Side-chain swaps in a nanobody against FlbT

Target, the flagellar biosynthesis repressor FlbT from Alphaproteobacteria: MTLKLTLKPGERIAINGAVLVNGDRRAVFAVENQARILREKDILRPHEADSPAKQIYLPIMMMALEPEEKERFLPHYEARLTEFAEAVTDAAALQTCARLAAAVANEEFYLALTLCRRLIEFEKTRLAHVA

Starting nanobody, numbered sequentially along the chain: QVQLVESGGGLVQAGGSLRLSCAASGATFRIYVLTWFRQAPGKEREFVAAVLLNKIFKTYLPSVKGRFTISRDNAKNTVYLQMSSLKPEDTAVYYCGGYGPESDDDDDDYVYWGQGTQVTVSS

Predicted starting complex, target first:
């Protein structure tokens, strides 16, 4: 199955750990094989990690981009997840933490990012109710 | 292809202790996480505790922290739930669920389930 990627001018994309920055014009690519892709909207910059769940996301994203450097980022991920799980009382969020931990343990970093986005959404929903 | 069998339930007085077991057999490499749930009559199934089978990570429902301890014995493919300081509100059928690579991303997507074991705590 071929995946079609359309990139906006200047858009960043990560493919199999390589980060590409598109030029001045819209570009279209066909990806003909299995590839690990992280679109710009899923790339979190360090200054954007302004919540506990985003602080878990950041080291997982770095391990997805640089799997050879996994040991460098794993301790940061573990600390942030432990802190989050100790602070959260919602049963569904705790179950997601366990699933996320399993994904990281099996080096399924893109699945872990998907699960971590659920924790980010949990935070947004909780803040919306309180605010 | 994976079978989960719970045991260790029973009747116990408030303040007492019980140890539940979840024995896994078959293609157990397909399970990454074993999770205890419980369901009281007329209530929704509730997460209690989870443990990863290949890494050190455990998590607990806040109301059971300090009273319940989840552990594993990988040689026996068995996960335990040690319950102490039991309260009448802990009365429920306790289920063991298995999550792994074939599980869906949806919330209730545990692929493997045991039949449950009854825990009754009298006052």
């Amino acid at each position: 199955m071929t995946l079609k990627l359309t990139l906006k001018p200047g858009e960043r994309i990560a493919i199999n750990g390589a980060v590409l920055v598109n030029g001045d014009r819209r570009a279209v690519f066909a990806v003909e094989n299995q590839a690990r892709i992280l679109r710009e909207k899923d790339i979190l910059r360090p200054h954007e990690a302004d919540s506990p769940a985003k602080q878990i996301y950041l080291p997982i994203m770095m391990m997805a981009l640089e799997p050879e450097e996994k040991e460098r980022f794993l301790p940061h991920y573990e600390a942030r997840l432990t802190e989050f799980a100790e602070a959260v009382t919602d049963a569904a969020a705790l179950q997601t933490c366990a699933r996320l931990a399993a994904a990281v343990a099996n080096e399924e970093f893109y699945l872990a990012l998907t699960l971590c986005r659920r924790l980010i959404e949990f935070e947004k929903t909780r803040l919306a109710h309180v605010a | 292809q994976v079978q989960l069998v719970e045991s260790g339930g029973g009747l116990v007085q408030a303040g007492g202790s019980l140890r539940l077991s979840c024995a896994a057999s078959g293609a157990t490499f397909r399970i990454y996480v074993l999770t205890w749930f419980r369901q009281a009559p007329g209530k929704e199934r509730e997460f209690v505790a989870a443990v990863l089978l290949n890494k050190i990570f455990k998590t607990y429902l806040p109301s059971v922290k300090g009273r319940f301890t989840i552990s594993r014995d990988n040689a026996k493919n068995t996960v335990y739930l040690q319950m102490s300081s039991l309260k009448p509100e802990d009365t429920a059928v306790y289920y063991c669920g298995g999550y792994g690579p074939e599980s869906d991303d949806d919330d209730d997507d545990y692929v493997y389930w045991g039949q449950g074991t009854q825990v009754t705590v009298s006052s």

All structures and binding changes described here were computed predictions, not measurements.

Step 1. The p.Tyr99Glu + p.Asp105Gln variant was predicted to bind about as strongly as the starting design, which served as the first reference. In the binder's CDR3, Tyr99 had rested against target Arg99, and Asp105 had formed a salt bridge with that arginine. Glu99 kept the contact and made its own salt bridge, while Gln105 found no lasting partner. Binder Leu61 also gained contact with target Ala91. One charge pair had apparently been traded for another, and neither swap was kept.

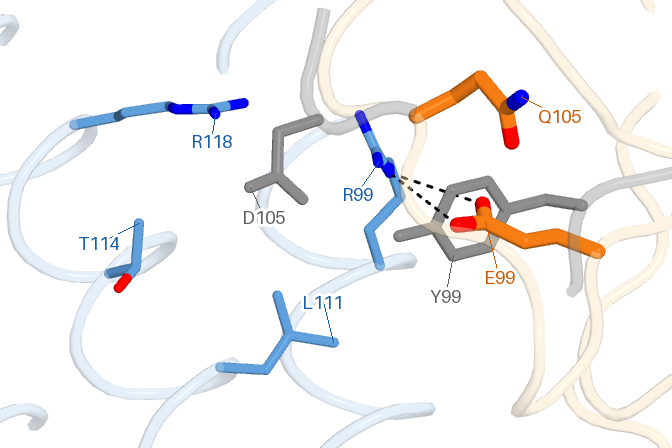
The p.Tyr99Glu + p.Asp105Gln swaps, with old side chains in gray, new ones in orange, and target Arg99, Leu111, Thr114 and Arg118 in blue. Dashes in these pictures mark polar contacts in a single prediction; some don't hold up in repeat predictions, and the text doesn't count them.

Step 2. For p.Phe57Asn, the predicted direction of binding was downward. In the reference, Phe57 of CDR2 lay against target Leu81, Cys97 and Ala101, a nonpolar patch on the helices. The variant could not be placed reliably on the target, so its contacts were unknown. A small polar amide was probably a poor substitute for a ring covering that patch, and Phe57 stayed.

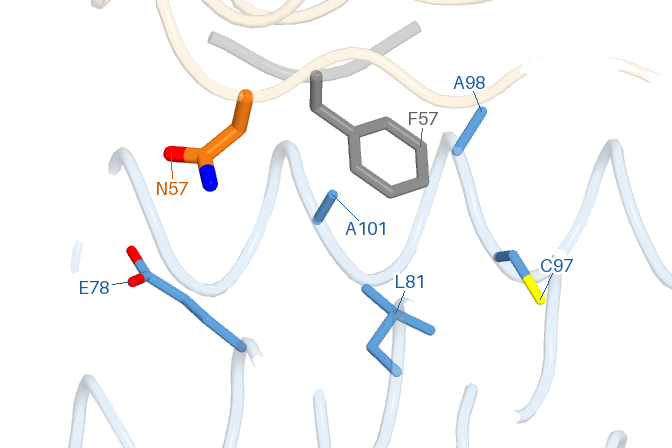
The p.Phe57Asn swap beside target Glu78, Leu81, Cys97, Ala98 and Ala101.

Step 3. With p.Phe57Met + p.Asp105Trp made, the binder was expected to bind the target worse than the reference. No dependable arrangement of the complex emerged. Methionine kept position 57 nonpolar but replaced a flat, rigid ring with a flexible chain, while tryptophan removed the charge that had paired with target Arg99. Either swap could have caused the decline, and both were discarded.

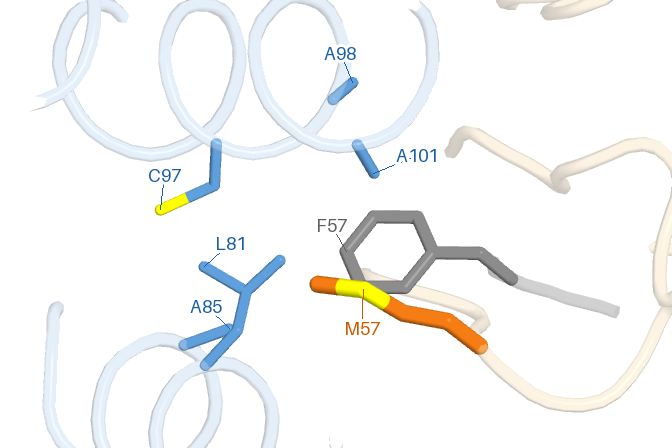
The p.Phe57Met swap with target Leu81, Ala85, Cys97, Ala98 and Ala101.

Step 4. It seemed from the prediction that p.Tyr99Leu + p.Tyr110Glu left affinity lower than that of the reference. These CDR3 tyrosines had leaned on target Arg99 and Gln95, respectively. Aromatic rings offer broad faces to such long polar side chains, and losing them may have mattered. However, the variant's position on the target was uncertain and the two effects could not be separated. The reference was unchanged.

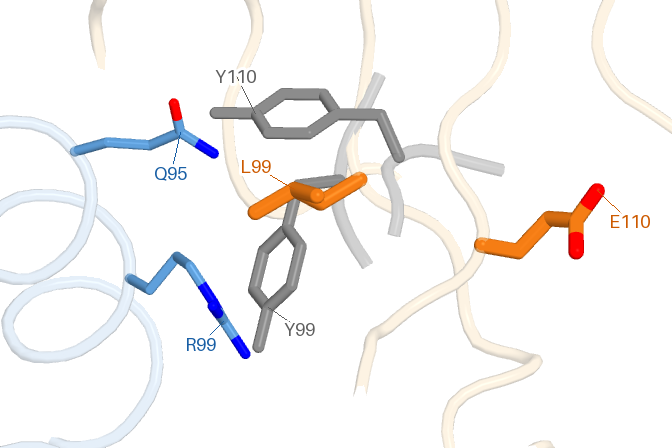
The p.Tyr99Leu + p.Tyr110Glu variant laid onto the earlier design's pose, with target Gln95 and Arg99.

Step 5. Under p.Lys55Gln + p.Asp105Trp, computed affinity went down. Lys55 of CDR2 had touched target Ala105, and binder Asp105 had paired with target Arg99. The swaps removed both charges and added a bulky ring to CDR3. Trp105 had now appeared in two weaker variants, but never alone, and without a trustworthy model of the complex the cause remained open. Neither swap was carried forward.

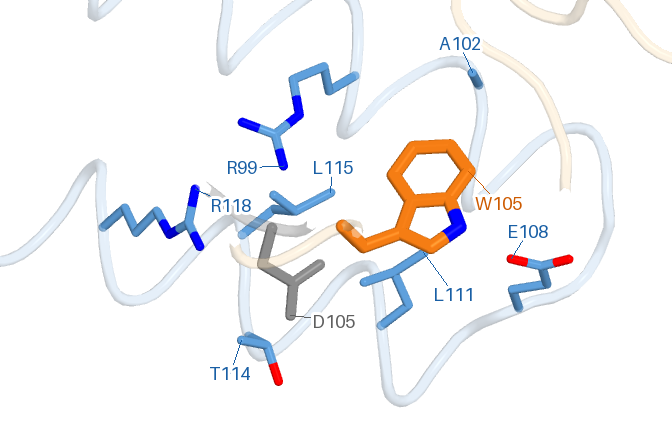
The p.Asp105Trp swap laid onto the earlier design's pose, with target residues including Arg99, Leu111 and Arg118.

Step 6. The binder bearing p.Phe57Ile was predicted to stick to the target worse than the reference. It had no well-defined placement, so there was no telling whether isoleucine still reached target Leu81, Cys97 and Ala101. Because isoleucine is strongly hydrophobic, this single swap suggested that the patch also called for the reach and flat shape of phenylalanine. Phe57 was retained.

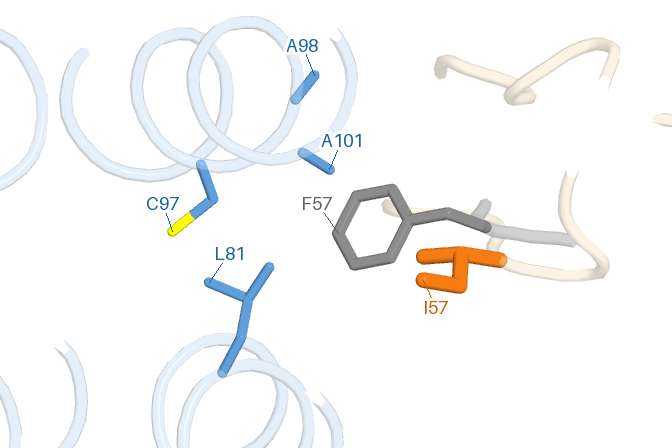
The p.Phe57Ile swap with target Leu81, Cys97, Ala98 and Ala101.

Step 7. The p.Ile31Leu + p.Leu52Val variant was predicted to bind far more strongly than the reference. Position 31 in CDR1 made no consistent target contact before or after. In CDR2, Leu52 had sat on target Ala101 and Ala102, whereas Val52 sat on Ala98 and Ala102. Binder Val33 now also met target Ala98, binder Asn54 hydrogen-bonded to target Asn106, and binder Thr59 reached target Leu94, although binder Tyr110 lost its packing against target Gln95. Alanines barely project from a helix, so the shorter valine may have let neighboring binder residues settle closer. That was an inference, since neither swap was tried alone. Both were kept in the new reference.

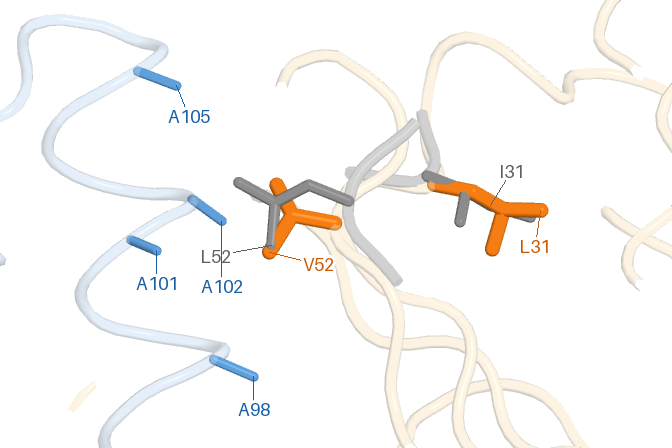
The p.Ile31Leu + p.Leu52Val swaps with target Ala98, Ala101, Ala102 and Ala105.

Step 8. For p.Phe57Tyr + p.Tyr99Ser, predicted binding moved steeply downward. In the reference, binder Phe57 covered target Leu81, Cys97, Ala98 and Ala101, and binder Tyr99 still lay against target Arg99. The variant gave no reliable bound structure. Tyr57 may have pushed a hydroxyl into nonpolar surroundings, and Ser99 offered little surface to the arginine, but their separate costs were unknown. Both swaps were dropped.

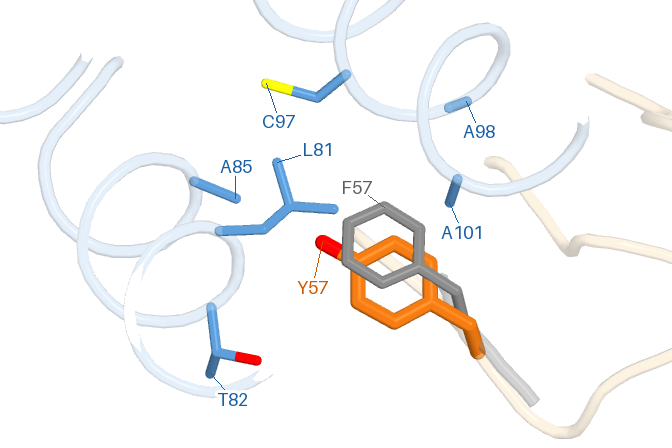
The p.Phe57Tyr swap with target Leu81, Thr82, Ala85, Cys97, Ala98 and Ala101.

Step 9. Once p.Asn54Leu was made, the binder was expected to bind the target better than the reference. This CDR2 position gave up its hydrogen bond to target Asn106 and instead nestled against Ala105 and Asn106. In CDR3, Asp107 gained a backbone hydrogen bond to target Arg99, while Asp108 stopped packing against it. An exposed hydrogen bond competes with water, so covering the end of the helix with a nonpolar side chain was plausibly worth more. The variant became the reference.

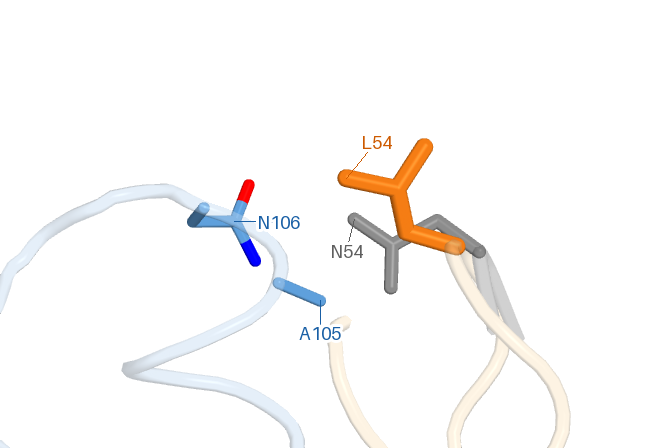
The p.Asn54Leu swap with target Ala105 and Asn106.

Step 10. It appeared that p.Tyr32Asp + p.Lys55Glu left modelled affinity far lower. Tyr32 of CDR1 had lain against target Ala102 and Asn106 and hydrogen-bonded to Glu108, whereas Asp32 made only a hydrogen bond to Asn106. Binder Lys55 had formed a salt bridge with target Glu78, but Glu55 held no stable contact. Binder Leu54 and Thr59 lost their packing too. Each swap put a negative charge near a target glutamate, making repulsion a reasonable explanation, though neither could be singled out. The reference stood.

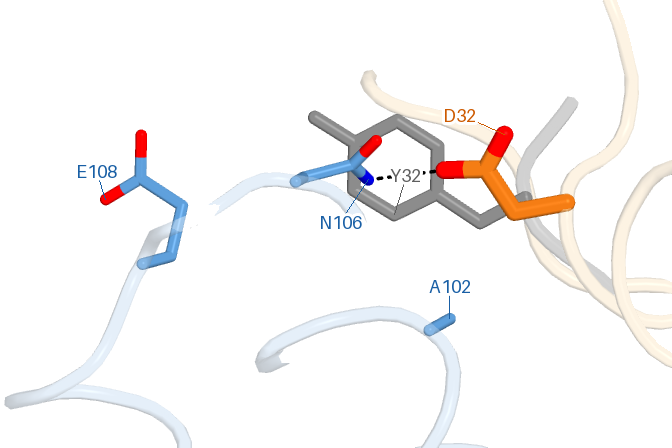
The p.Tyr32Asp swap with target Ala102, Asn106 and Glu108.

Step 11. Under p.Tyr32Lys + p.Asp104Ser, predicted affinity went up. Lys32 only grazed target Ala102 and Asn106, without the tyrosine's hydrogen bond to Glu108, and position 104 in CDR3 had no regular partner in either form. Binder Asp107 lost its backbone hydrogen bond to target Arg99, and binder Asp108 lost salt bridges to target Arg99 and Arg118. The contacts therefore did not explain the gain. Both swaps made the binder less negative, which might have helped near target Glu108. The pair was carried forward as the new reference.

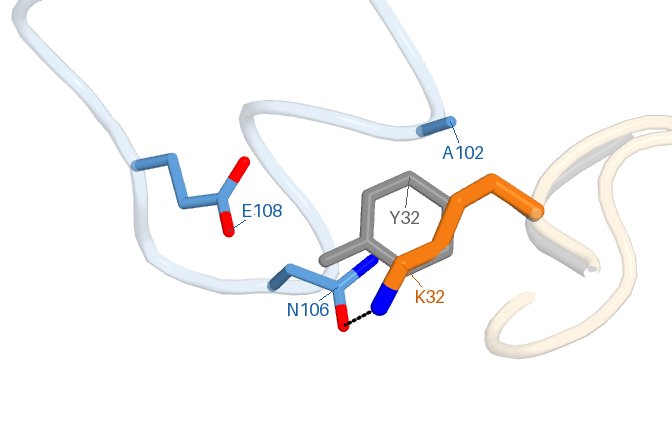
The p.Tyr32Lys swap with target Ala102, Asn106 and Glu108.

Step 12. The binder bearing p.Thr59Val + p.Tyr99Arg was predicted to stick about as well as the reference. In CDR2, Val59 touched target Leu94 as the similarly shaped threonine had. The binder's new Arg99 still lay against the target's Arg99, despite bringing like charges together, and binder Asp105 gained contact with target Arg118. Together with step 1, this suggested that a long side chain mattered more at position 99 than its charge, although both observations came from double swaps. Neither swap was kept.

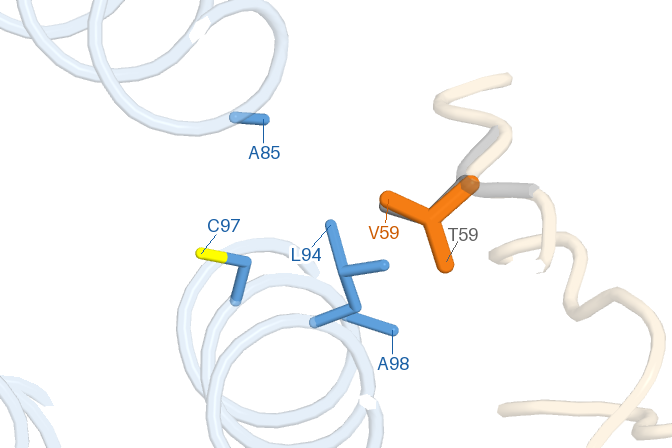
The p.Thr59Val swap with target Ala85, Leu94, Cys97 and Ala98.

Step 13. For p.Ser103Asp, computed binding showed no clear move in either direction. Neither serine nor aspartate at this CDR3 position engaged the target consistently, although binder Pro101 picked up a contact with target Leu111. The added charge probably remained in solvent, where it mattered little. The reference kept Ser103.

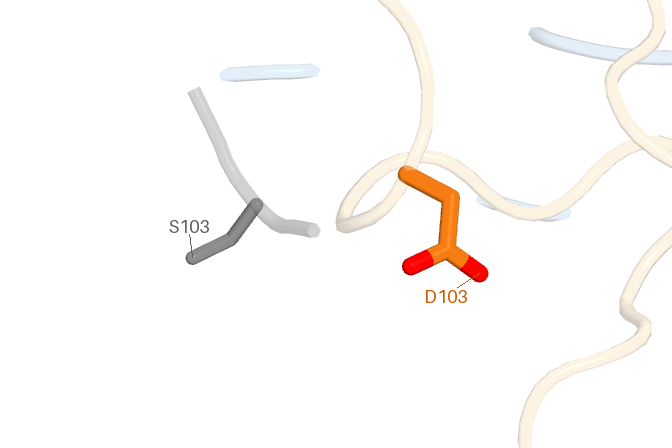
The p.Ser103Asp swap, with the old binder laid onto the new pose and no target residue near enough to be drawn.

Step 14. With p.Asp107Tyr made, the binder was expected to bind about as well as the reference. Asp107 of CDR3 had only brushed target Arg118, and Tyr107 brushed both Arg99 and Arg118. An arginine can pair with a carboxylate or stack against a ring, but neither side chain seemed engaged enough to benefit. The swap was not adopted.

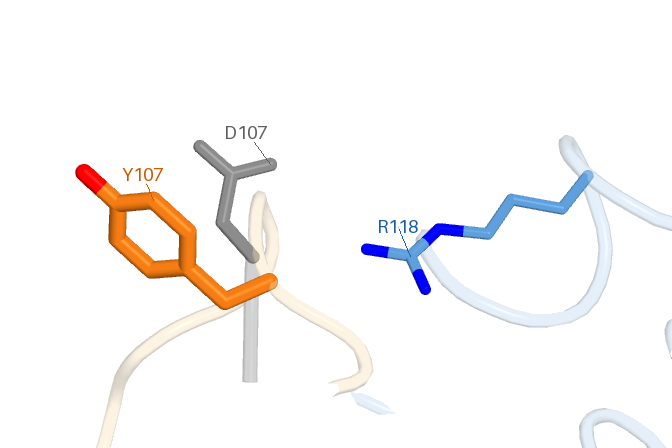
The p.Asp107Tyr swap with target Arg118.

Step 15. It seemed that p.Leu54Tyr left predicted affinity far below that of the reference. Binder Leu54 had fitted against target Ala105 and Asn106, whereas Tyr54 made no lasting contact. Binder Lys55 now touched target Ala105, and binder Thr59 came away from target Leu94. The ring was probably too large or rigid for a site where leucine had outperformed the polar asparagine. Leu54 stayed.

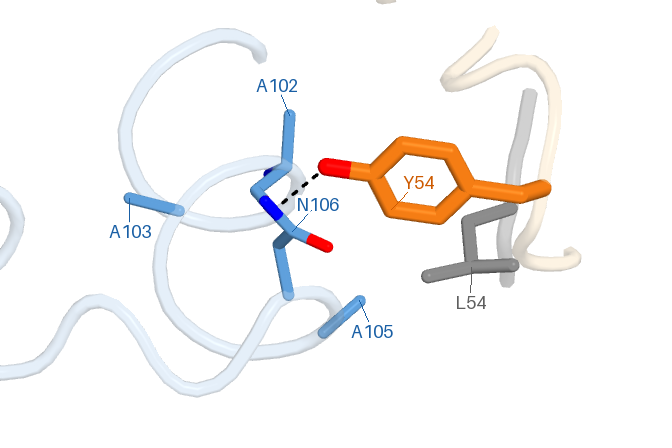
The p.Leu54Tyr swap with target Ala102, Ala103, Ala105 and Asn106.

Step 16. Under p.Tyr110Val, modelled affinity went down sharply. In the reference, Tyr110 of CDR3 hydrogen-bonded to target Gln95. Valine, shorter and without a polar side-chain group, made no persistent contact with the target. This single swap suggested that the tyrosine's reach and bonding mattered, consistent with the decline in step 4, where it had also been replaced. Tyr110 was retained.

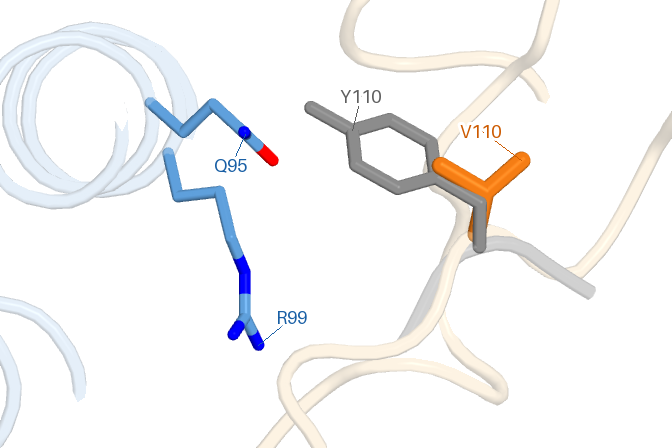
The p.Tyr110Val swap with target Gln95 and Arg99.

The best design overall was the reference established in step 11, carrying p.Ile31Leu + p.Tyr32Lys + p.Leu52Val + p.Asn54Leu + p.Asp104Ser. It was predicted to bind far better than the starting nanobody, and its interface was modelled with confidence.

Final sequence: QVQLVESGGGLVQAGGSLRLSCAASGATFRLKVLTWFRQAPGKEREFVAAVVLLKIFKTYLPSVKGRFTISRDNAKNTVYLQMSSLKPEDTAVYYCGGYGPESSDDDDDYVYWGQGTQVTVSS

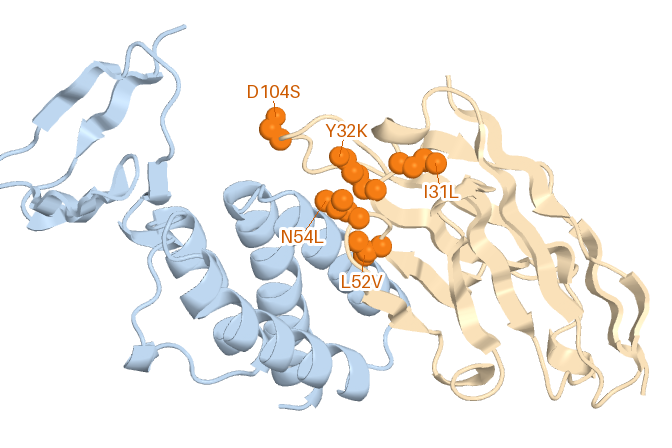
The whole final complex, with the target in pale blue, the binder in pale orange, and side chains that differ from the start as orange spheres.

The predictions favored a binder whose CDR2 fitted closely against the alanine-rich helical surface of FlbT. This meant phenylalanine at binder position 57 over target Leu81, Cys97, Ala98 and Ala101, and a medium-sized nonpolar leucine at 54 against target Ala105 and Asn106. A compact valine at 52, introduced together with Leu31, covered target Ala98, Ala101 and Ala102. Around this core, binder Lys55 paired with target Glu78, binder Thr59 met target Leu94, and binder Val33 met target Ala98. The framework contributed through residues that were never varied, with Phe37 on target Gln95, Phe47 on target Ala91, Leu94 and Gln95, and Pro62 on target Thr89.

In CDR3, the predictions favored keeping Tyr110 to hydrogen-bond with target Gln95. Target Arg99 was met by the negative charge of binder Asp109 and by a long side chain at binder position 99, while the swaps tried at 103 and 107 made little difference. Binder Lys32 and Ser104 were favored as a pair. The changes to avoid, on these predictions, were replacing Phe57, enlarging Leu54 to tyrosine, shortening Tyr110, and placing acidic residues at 32 and 55 together, near the target's own glutamates.